The target is a phosphocarrier protein from Eggerthellaceae: MFSEKVTLVNPQGFHMRPASLIVAEVGKHDATVTIVRDGNEIPGNSLMAMMAAGIKCGEEIEIRAEGPEEEAAGRAIVDFIASGMGD

The starting binder is an antibody Fv: VH: EVQLVESGPSLVKPSQTLSLTCSVTGDSITSRYWNWIRKFPGNKLEFMGYISYSGSAKYKPSLKSRISITRDTSKNQYFLQLNSVTAEDTATYYCAREGISDEYPLVGFDYWGQGTSVTVSS VL: DIQMTQTTSSLSASLGDGITISCRASQDIDYKLNWYQQKPDGTVKLLIYYASRLYSGVPSRFSGSGSGTDYSLTISNLEQEDIATYFCQQDYKYPTTFGGGTKLEIK

In silico complex, binder last:
Amino acid sequence: MFSEKVTLVNPQGFHMRPASLIVAEVGKHDATVTIVRDGNEIPGNSLMAMMAAGIKCGEEIEIRAEGPEEEAAGRAIVDFIASGMGD
Amino acid sequence: EVQLVESGPSLVKPSQTLSLTCSVTGDSITSRYWNWIRKFPGNKLEFMGYISYSGSAKYKPSLKSRISITRDTSKNQYFLQLNSVTAEDTATYYCAREGISDEYPLVGFDYWGQGTSVTVSS
Amino acid sequence: DIQMTQTTSSLSASLGDGITISCRASQDIDYKLNWYQQKPDGTVKLLIYYASRLYSGVPSRFSGSGSGTDYSLTISNLEQEDIATYFCQQDYKYPTTFGGGTKLEIK
């Protein structure tokens, strides 16, 4: 299982564009991705759940990925978040 | 308006490397997924691979051993290299962007280049 | 890989007619089906995504339907500009795959 913590650095945090790109990235890998915020699990394939969570700049979250492509999926999502999600 | 333009040689000899460039205007190649797709004689389309907004590439498994997709963000270009080509690689090569909507994360390939014809022959 | 089948390779129709192009997936693809138009000059355009959603700027005479393994593109009130080859594509499971195409001719 891939597991790594990452902190949001972009001022808007999770908004529609980066959330959509994360869901898209999950869909390109044979892995189940879960975002963990304060012990709450958010499905990585649910745009609605990510938007509803309202994760903000400065928050630390955990990215978990499990499956045949868990390392590639988890690395891609962690690096995207760490880079500021193109904001 | 988003535009994609393929460029490169139209003739490549067997066993050589096919190198193509996609030049993108109207959008940043760091914003979405950027793809290479080819159409064989007989109109069969094949997805080859993509480079993501982060610069990571993923390839169709059958091509993985001989394909490389890279980018130059300063020129807003991404590239295809296909090694060890044979006549079976004769095709029209397209670059294409994946779209995004508010309701569905991926909407397919919303912008395509005009395509560039490549013949692999002695 | 998921196979996409367009059993009709060519269709011939008259201006003003309606036609339906079929596409079948080798497994359930949960509406993740797109349609493309390739004109004779090589230009490719996205028409329909998510089985039935009309892409921006596409005329409303194009429509998509279907579910599970069976999907259709319908073109009503055919115009000369609709002469093209039409491809379906699944985007449910990597790698994405295309149907073999259906060529539309106007007689």

Residues are numbered sequentially along each chain, not by an antibody scheme. All structures and outcomes here are computational predictions, and none comes from an assay.

The site is largely helical. At the start, heavy-chain Y33 lies against target A24, E25 and K28 and hydrogen-bonds to E25. Target K28 also meets heavy-chain Y50 and forms a salt bridge with heavy-chain E98, while heavy-chain K58 pairs with target E69. Heavy-chain Y53 covers target L21 and F80, and heavy-chain I100, P105 and L106 in CDR-H3 line the stretch from target S20 to A24. Each trial modifies the best design so far, called the incumbent.

Should we expect heavy-chain Y50->I, in CDR-H2, to leave binding intact or change it?

Result: It changes predicted binding for the worse. Isoleucine still touches target K28, but heavy-chain Y53 loses its hydrogen bond to target E25, and heavy-chain P105 leaves target A24. A branched side chain may support these neighbours less well than a flat ring.

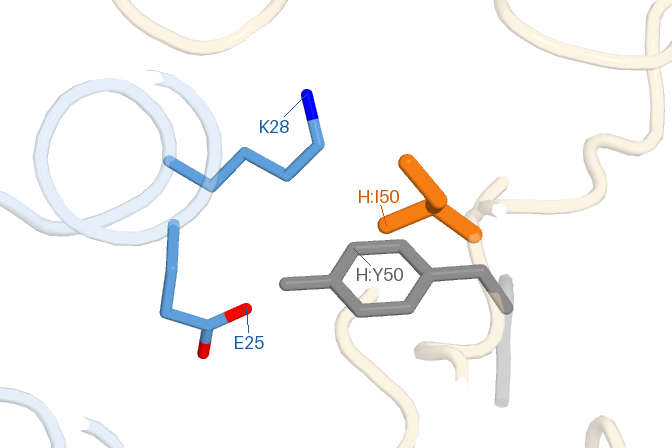
Heavy-chain Y50->I beside target E25 and K28, with the old side chain gray, the new one orange and the target's residues blue. These views use one predicted model apiece and draw its polar contacts as dashes; the discussion ignores those that don't recur across predictions.

Does heavy-chain S101->R, in CDR-H3, make the binder stick better?

Result: Yes, predicted binding improves, and this variant becomes the incumbent. Arginine, like serine, only grazes target S20, so its own contacts do not explain the gain. Nearby, heavy-chain I100 shifts from target L21 to A24, and heavy-chain Y53 trades its hydrogen bond with target E25 for one with the L21 backbone.

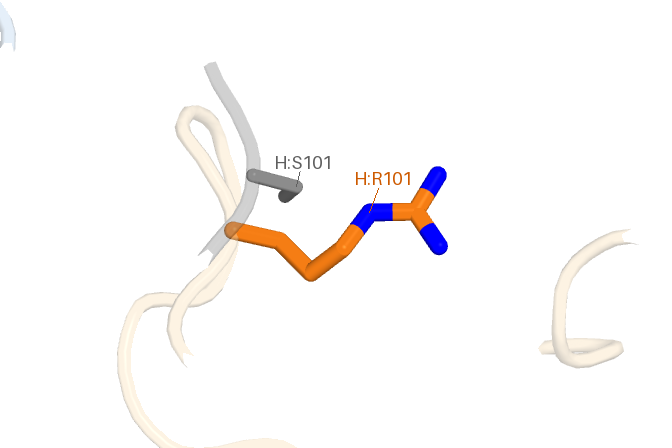
Heavy-chain S101->R, with no target residue close enough to draw.

Does heavy-chain Y33->H, in CDR-H1, help or hurt?

Result: It hurts predicted binding badly. Histidine keeps a hydrogen bond to target E25 and contact with K28, but loses A24 and the bond to the E25 backbone. Heavy-chain I100 and P105 also leave target A24, suggesting that the smaller, more polar ring leaves this patch poorly covered.

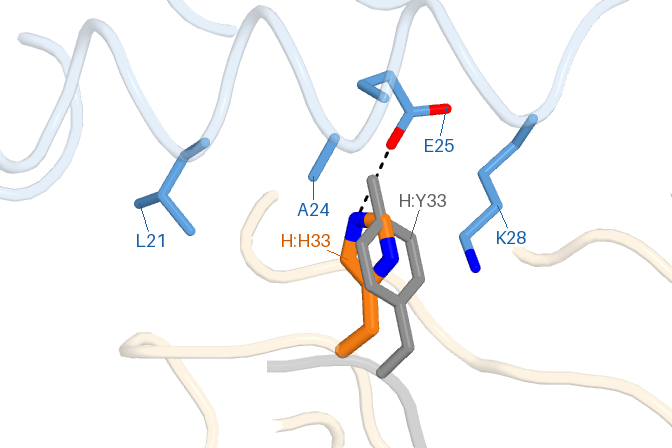
Heavy-chain Y33->H with target L21, A24, E25 and K28.

Is heavy-chain L106->F, in CDR-H3, an upgrade or a downgrade?

Result: A large predicted downgrade. Leucine rests against target A24, G27 and K28, whereas phenylalanine touches only V23. Alanine and glycine let a partner come close to a helix, and the bigger, rigid ring probably cannot fit where leucine does.

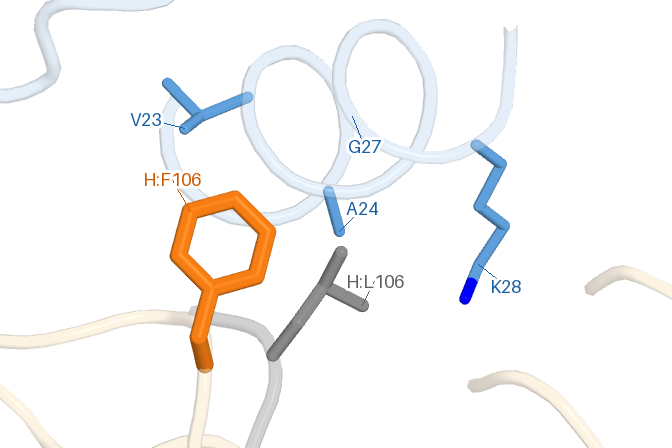
Heavy-chain L106->F with target V23, A24, G27 and K28.

Will heavy-chain Y33->W leave binding intact or change it?

Result: Computed binding becomes far worse. Tryptophan keeps contact with target A24, E25 and K28 and adds L21, but gives up tyrosine's hydrogen bonds to E25. Heavy-chain Y53 meanwhile loses its hold on target L21, so the bulky indole may be crowding its neighbour.

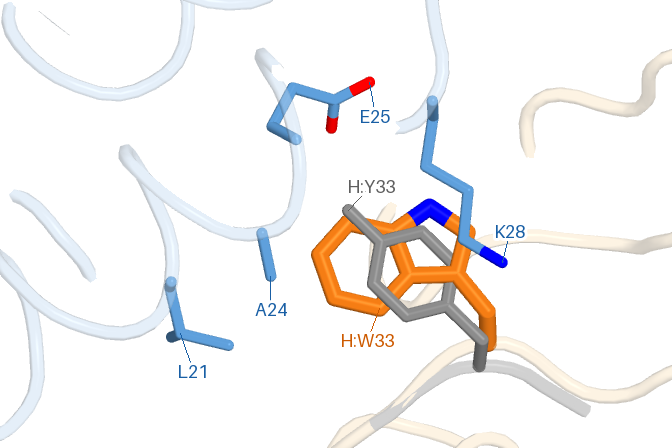
Heavy-chain Y33->W with target L21, A24, E25 and K28.

Does the binder stick better with heavy-chain Y33->F, joined by S52->N and Y53->L in CDR-H2?

Result: Yes, modelled binding improves, and all three replacements enter the incumbent. Phenylalanine spans target L21, A24, E25 and K28, though it lacks the hydroxyl for bonding to E25. Asparagine now hydrogen-bonds to that glutamate, which serine hardly reached, and so does heavy-chain Y50. Leucine keeps the contacts with target L21 and F80, without the backbone bond.

Elsewhere, the heavy-chain S31 backbone bonds to target R17, while heavy-chain R32 brings a like charge close to it. Dividing nonpolar packing and hydrogen bonding between different residues may suit this helix, but the trial cannot credit any single replacement.

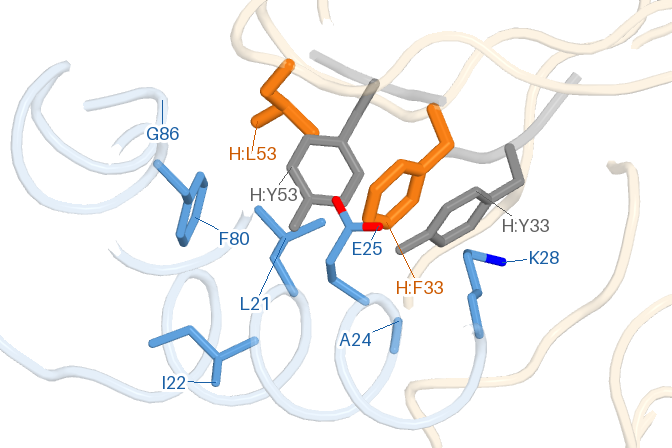
Heavy-chain Y33->F and Y53->L with target residues including L21, A24, E25, K28 and F80.

Does combining heavy-chain S31->E and P105->V with light-chain Y94->F help or hurt?

Result: It hurts greatly in the prediction. Glutamate, in CDR-H1, keeps the backbone hydrogen bond to target R17 without adding a salt bridge. Valine loses proline's contacts with target S20 and V23, and phenylalanine, in CDR-L3, scarcely reaches target K28, where tyrosine rested. Lost packing is a plausible cause, though the effects cannot be separated.

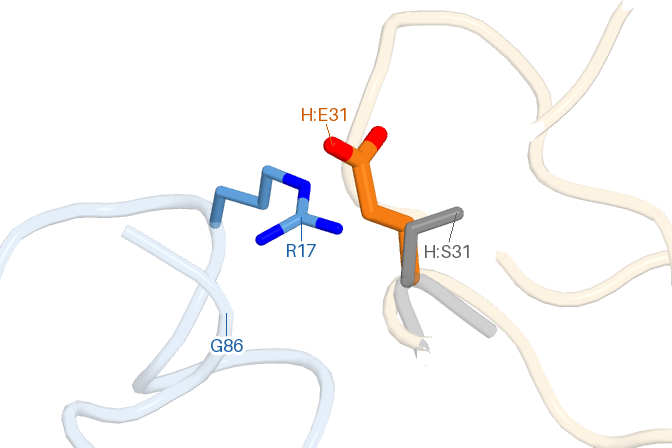
Heavy-chain S31->E with target R17 and G86.

Is heavy-chain S31->Y an upgrade or a downgrade?

Result: A steep downgrade in computed binding. Tyrosine reaches target G86, but the backbone bond to R17 disappears. Heavy-chain N52 also loses its bond to target E25, and light-chain Y94 comes off target K28. Making room for the ring seems to disturb contacts well beyond it.

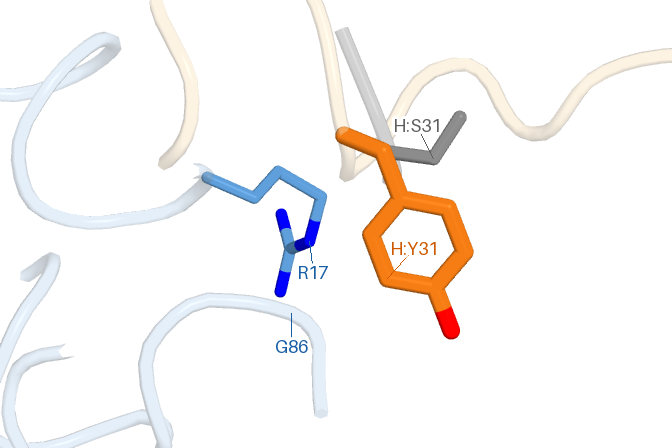
Heavy-chain S31->Y with target R17 and G86.

Should we expect heavy-chain F33->S, E98->T and R101->K together to preserve binding or change it?

Result: Predicted binding is far worse, and the binder cannot be placed reliably, so its new contacts are unknown. The replacements remove the ring covering target L21, A24, E25 and K28 and the charge paired with K28. Either loss could matter more than the conservative swap near target S20, but none is tested alone.

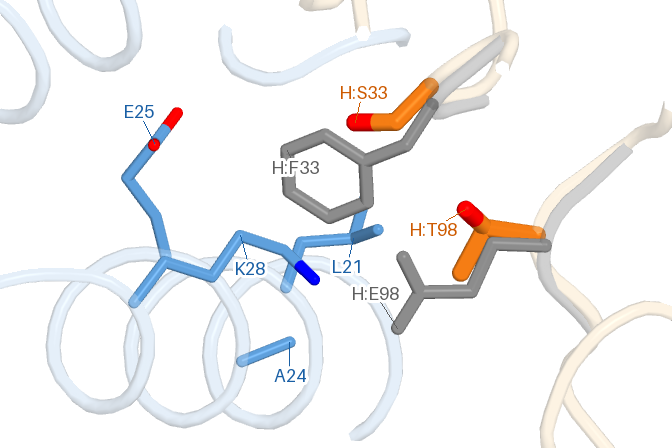
Heavy-chain F33->S and E98->T, laid onto the incumbent's pose, with target L21, A24, E25 and K28.

Do heavy-chain K58->Y and D102->G, with light-chain Y94->A, make the binder stick better?

Result: No, binding is predicted to worsen. Tyrosine, in CDR-H2, still touches target H29, but turns the salt bridge with E69 into a hydrogen bond and drops the bond to the K28 backbone. Glycine, in CDR-H3, gives up target M16, and alanine touches target H29 instead of K28. A new bond from heavy-chain S56 to target D79 apparently does not offset the combined losses.

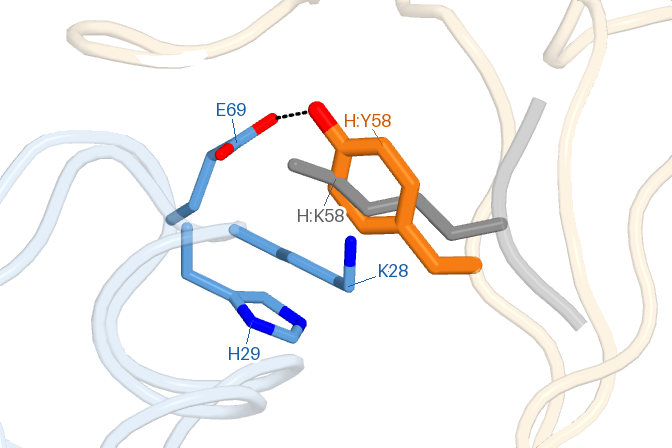
Heavy-chain K58->Y with target K28, H29 and E69.

Does light-chain Y94->R help or hurt?

Result: It sharply hurts modelled binding. Arginine lies against target K28 as tyrosine did, but places a positive charge beside a lysine, which is probably unfavourable. Farther away, heavy-chain S31 loses its backbone bond to target R17.

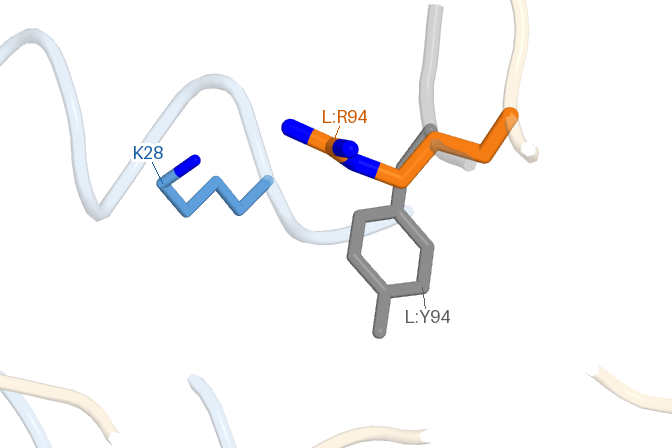
Light-chain Y94->R with target K28.

Is heavy-chain S54->P, in CDR-H2, an upgrade or a downgrade?

Result: A predicted upgrade, carried forward as the new incumbent. Serine touches target D79 and hydrogen-bonds to the F80 backbone, while proline gives up that bond and nestles against both residues. Its nonpolar ring may suit this surface, and its restricted backbone may steady the loop.

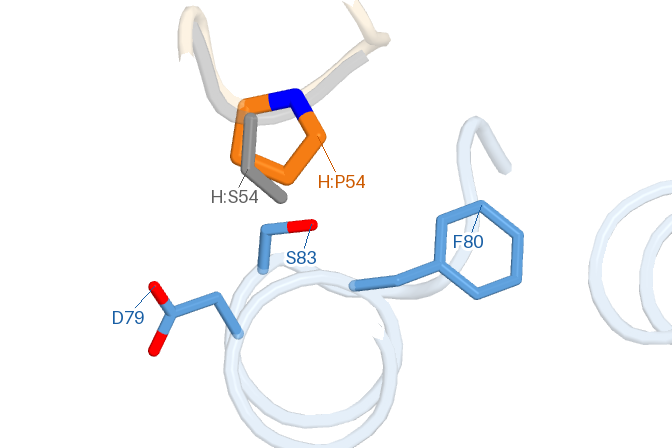
Heavy-chain S54->P with target D79, F80 and S83.

Will binding stay intact with heavy-chain F33->K, or change?

Result: It is predicted to change greatly for the worse. No dependable structure of the complex emerges. The likely difficulty is that a flexible, charged chain replaces a ring over nonpolar target L21 and A24. Target E25 could offer an opposite charge, but K28 is also close.

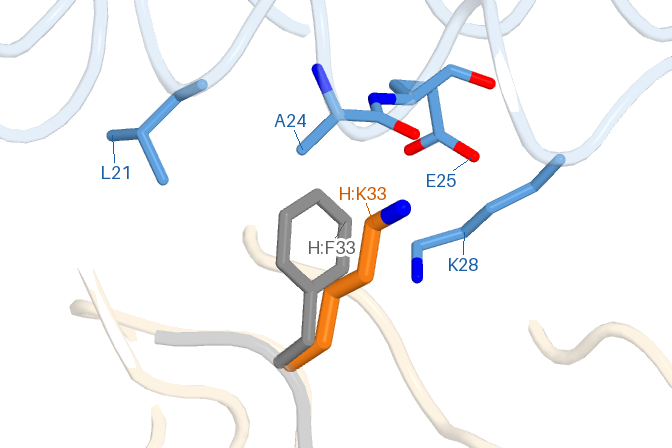
Heavy-chain F33->K, laid onto the incumbent's pose, with target L21, A24, E25 and K28.

Does heavy-chain F33->Y, restoring the starting residue, make the binder stick better?

Result: No, computed binding is much worse. Tyrosine regains a hydrogen bond to target E25 but loses L21 and A24. With heavy-chain Y50 and N52 already bonding to the glutamate, the hydroxyl may add little while drawing the ring off the nonpolar patch. This trial isolates a preference for phenylalanine, at least among these neighbours.

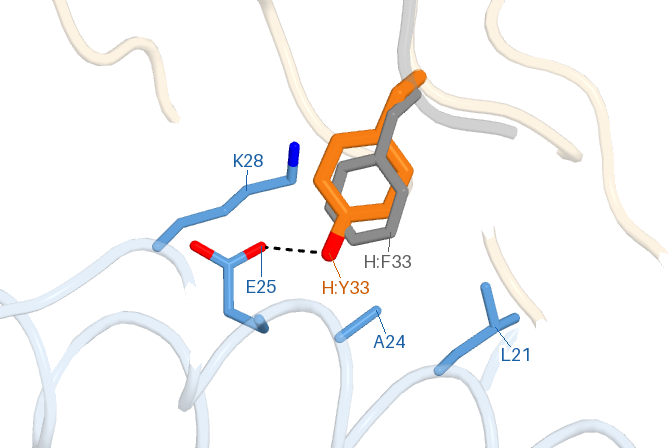
Heavy-chain F33->Y with target L21, A24, E25 and K28.

Does heavy-chain N52->D help or hurt?

Result: It severely hurts predicted binding, and the binder's placement becomes uncertain. Asparagine can donate a hydrogen bond to target E25. Aspartate has nearly the same shape, but lacks that donor and would be expected to repel the glutamate.

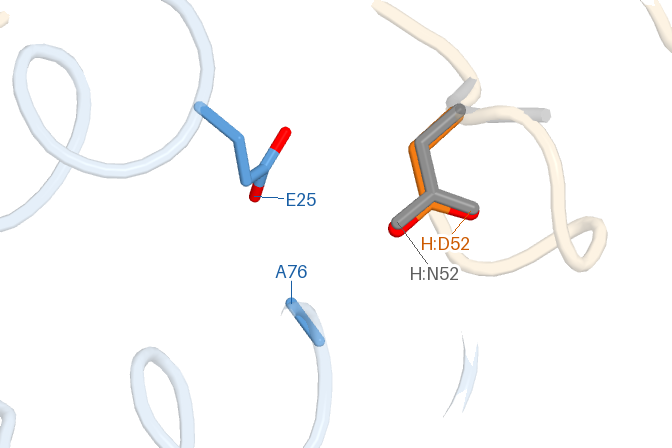
Heavy-chain N52->D, laid onto the incumbent's pose, with target E25 and A76.

Is heavy-chain Y50->H an upgrade or a downgrade?

Result: Neither; the prediction is a sideways move, and the incumbent stays. Histidine remains against target K28 but loses the contact and hydrogen bond with E25. Given the earlier isoleucine result, a flat ring may matter more here than that bond, although the two trials start from different designs.

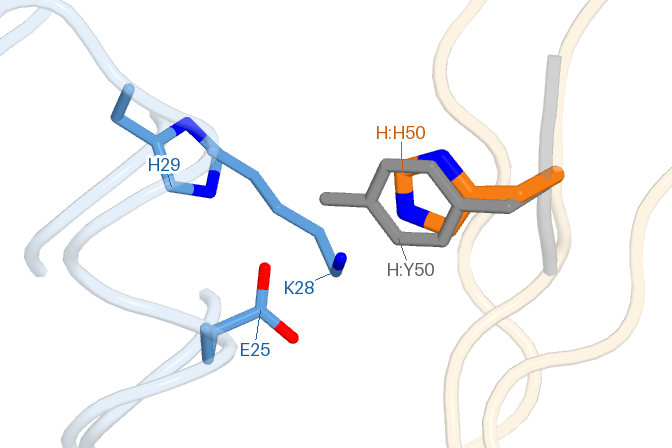
Heavy-chain Y50->H with target E25, K28 and H29.

Should we expect heavy-chain F33->L, L53->T and P54->A to leave binding intact or change it?

Result: They change modelled binding for the worse. Leucine keeps only target K28 from phenylalanine's broad footprint, threonine keeps target F80 but loses L21, and alanine keeps target D79 but loses F80. The smaller side chains seem to cover too little surface, though their individual shares are unknown.

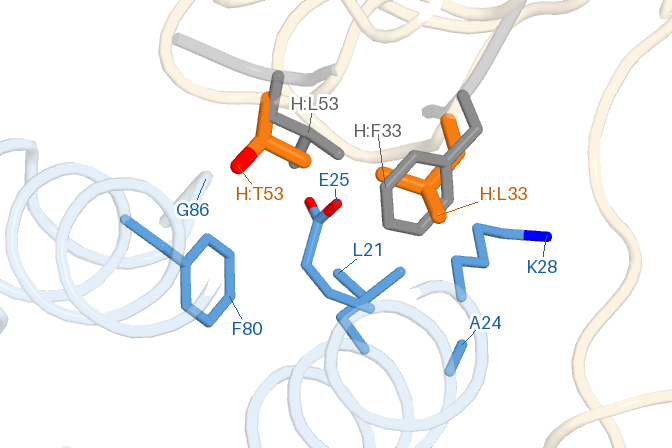
Heavy-chain F33->L and L53->T with target residues including L21, A24, E25, K28 and F80.

Does light-chain Y94->G make the binder stick better?

Result: No, predicted binding falls a long way. Glycine makes no lasting contact with the target, so K28 loses the ring beside it. Heavy-chain D102 gains a backbone bond to target S20 and heavy-chain P105 reaches target A24, but these appear to be poor compensation.

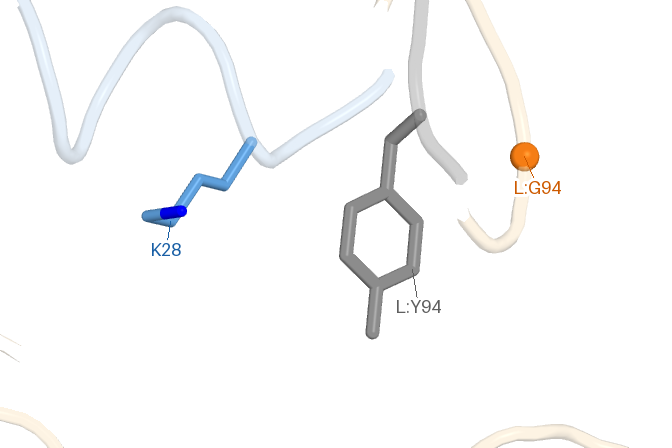
Light-chain Y94->G with target K28.

The best design overall carries heavy-chain Y33->F, S52->N, Y53->L, S54->P and S101->R. It has a confidently modelled interface and is predicted to bind far better than the start.

Its sequence is: VH: EVQLVESGPSLVKPSQTLSLTCSVTGDSITSRFWNWIRKFPGNKLEFMGYINLPGSAKYKPSLKSRISITRDTSKNQYFLQLNSVTAEDTATYYCAREGIRDEYPLVGFDYWGQGTSVTVSS VL: DIQMTQTTSSLSASLGDGITISCRASQDIDYKLNWYQQKPDGTVKLLIYYASRLYSGVPSRFSGSGSGTDYSLTISNLEQEDIATYFCQQDYKYPTTFGGGTKLEIK

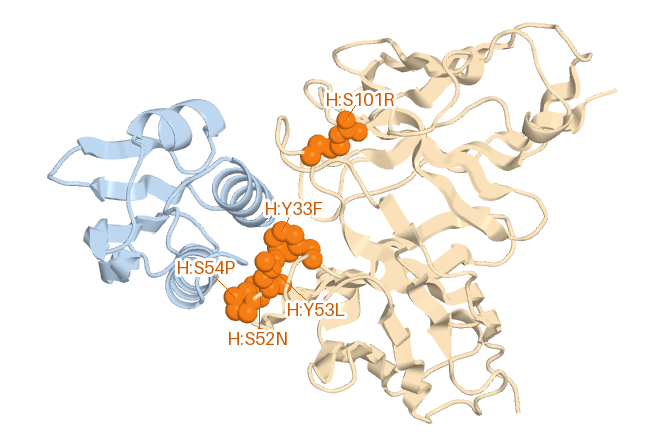
The whole final complex, with the target pale blue, the binder pale orange and the side chains that differ from the start as orange spheres.

For this target, the predictions favor well-fitted nonpolar side chains with polar partners alongside. In the heavy chain, that means phenylalanine at 33 across target L21, A24, E25 and K28, with a neutral hydrogen-bond donor at 52 for target E25. Heavy-chain L53 and P54 cover the patch around target F80, and heavy-chain P105 and L106 fit against target S20, V23 and A24. Arginine is favored over serine at heavy-chain 101, for reasons the contacts leave unclear.

Around target K28, the predictions favor a flat ring at heavy-chain 50 and tyrosine at light-chain 94. They also support keeping the salt bridges from heavy-chain E98 and K58 to target K28 and E69, although these are altered only in combined trials.

The predictions argue against negative charge at heavy-chain 52, positive charge at heavy-chain 33 or light-chain 94, bulky rings at heavy-chain 31 or 106, and stripping away the side chain at light-chain 94. At heavy-chain 33, they favor covering the target's nonpolar patch over gaining another hydrogen bond.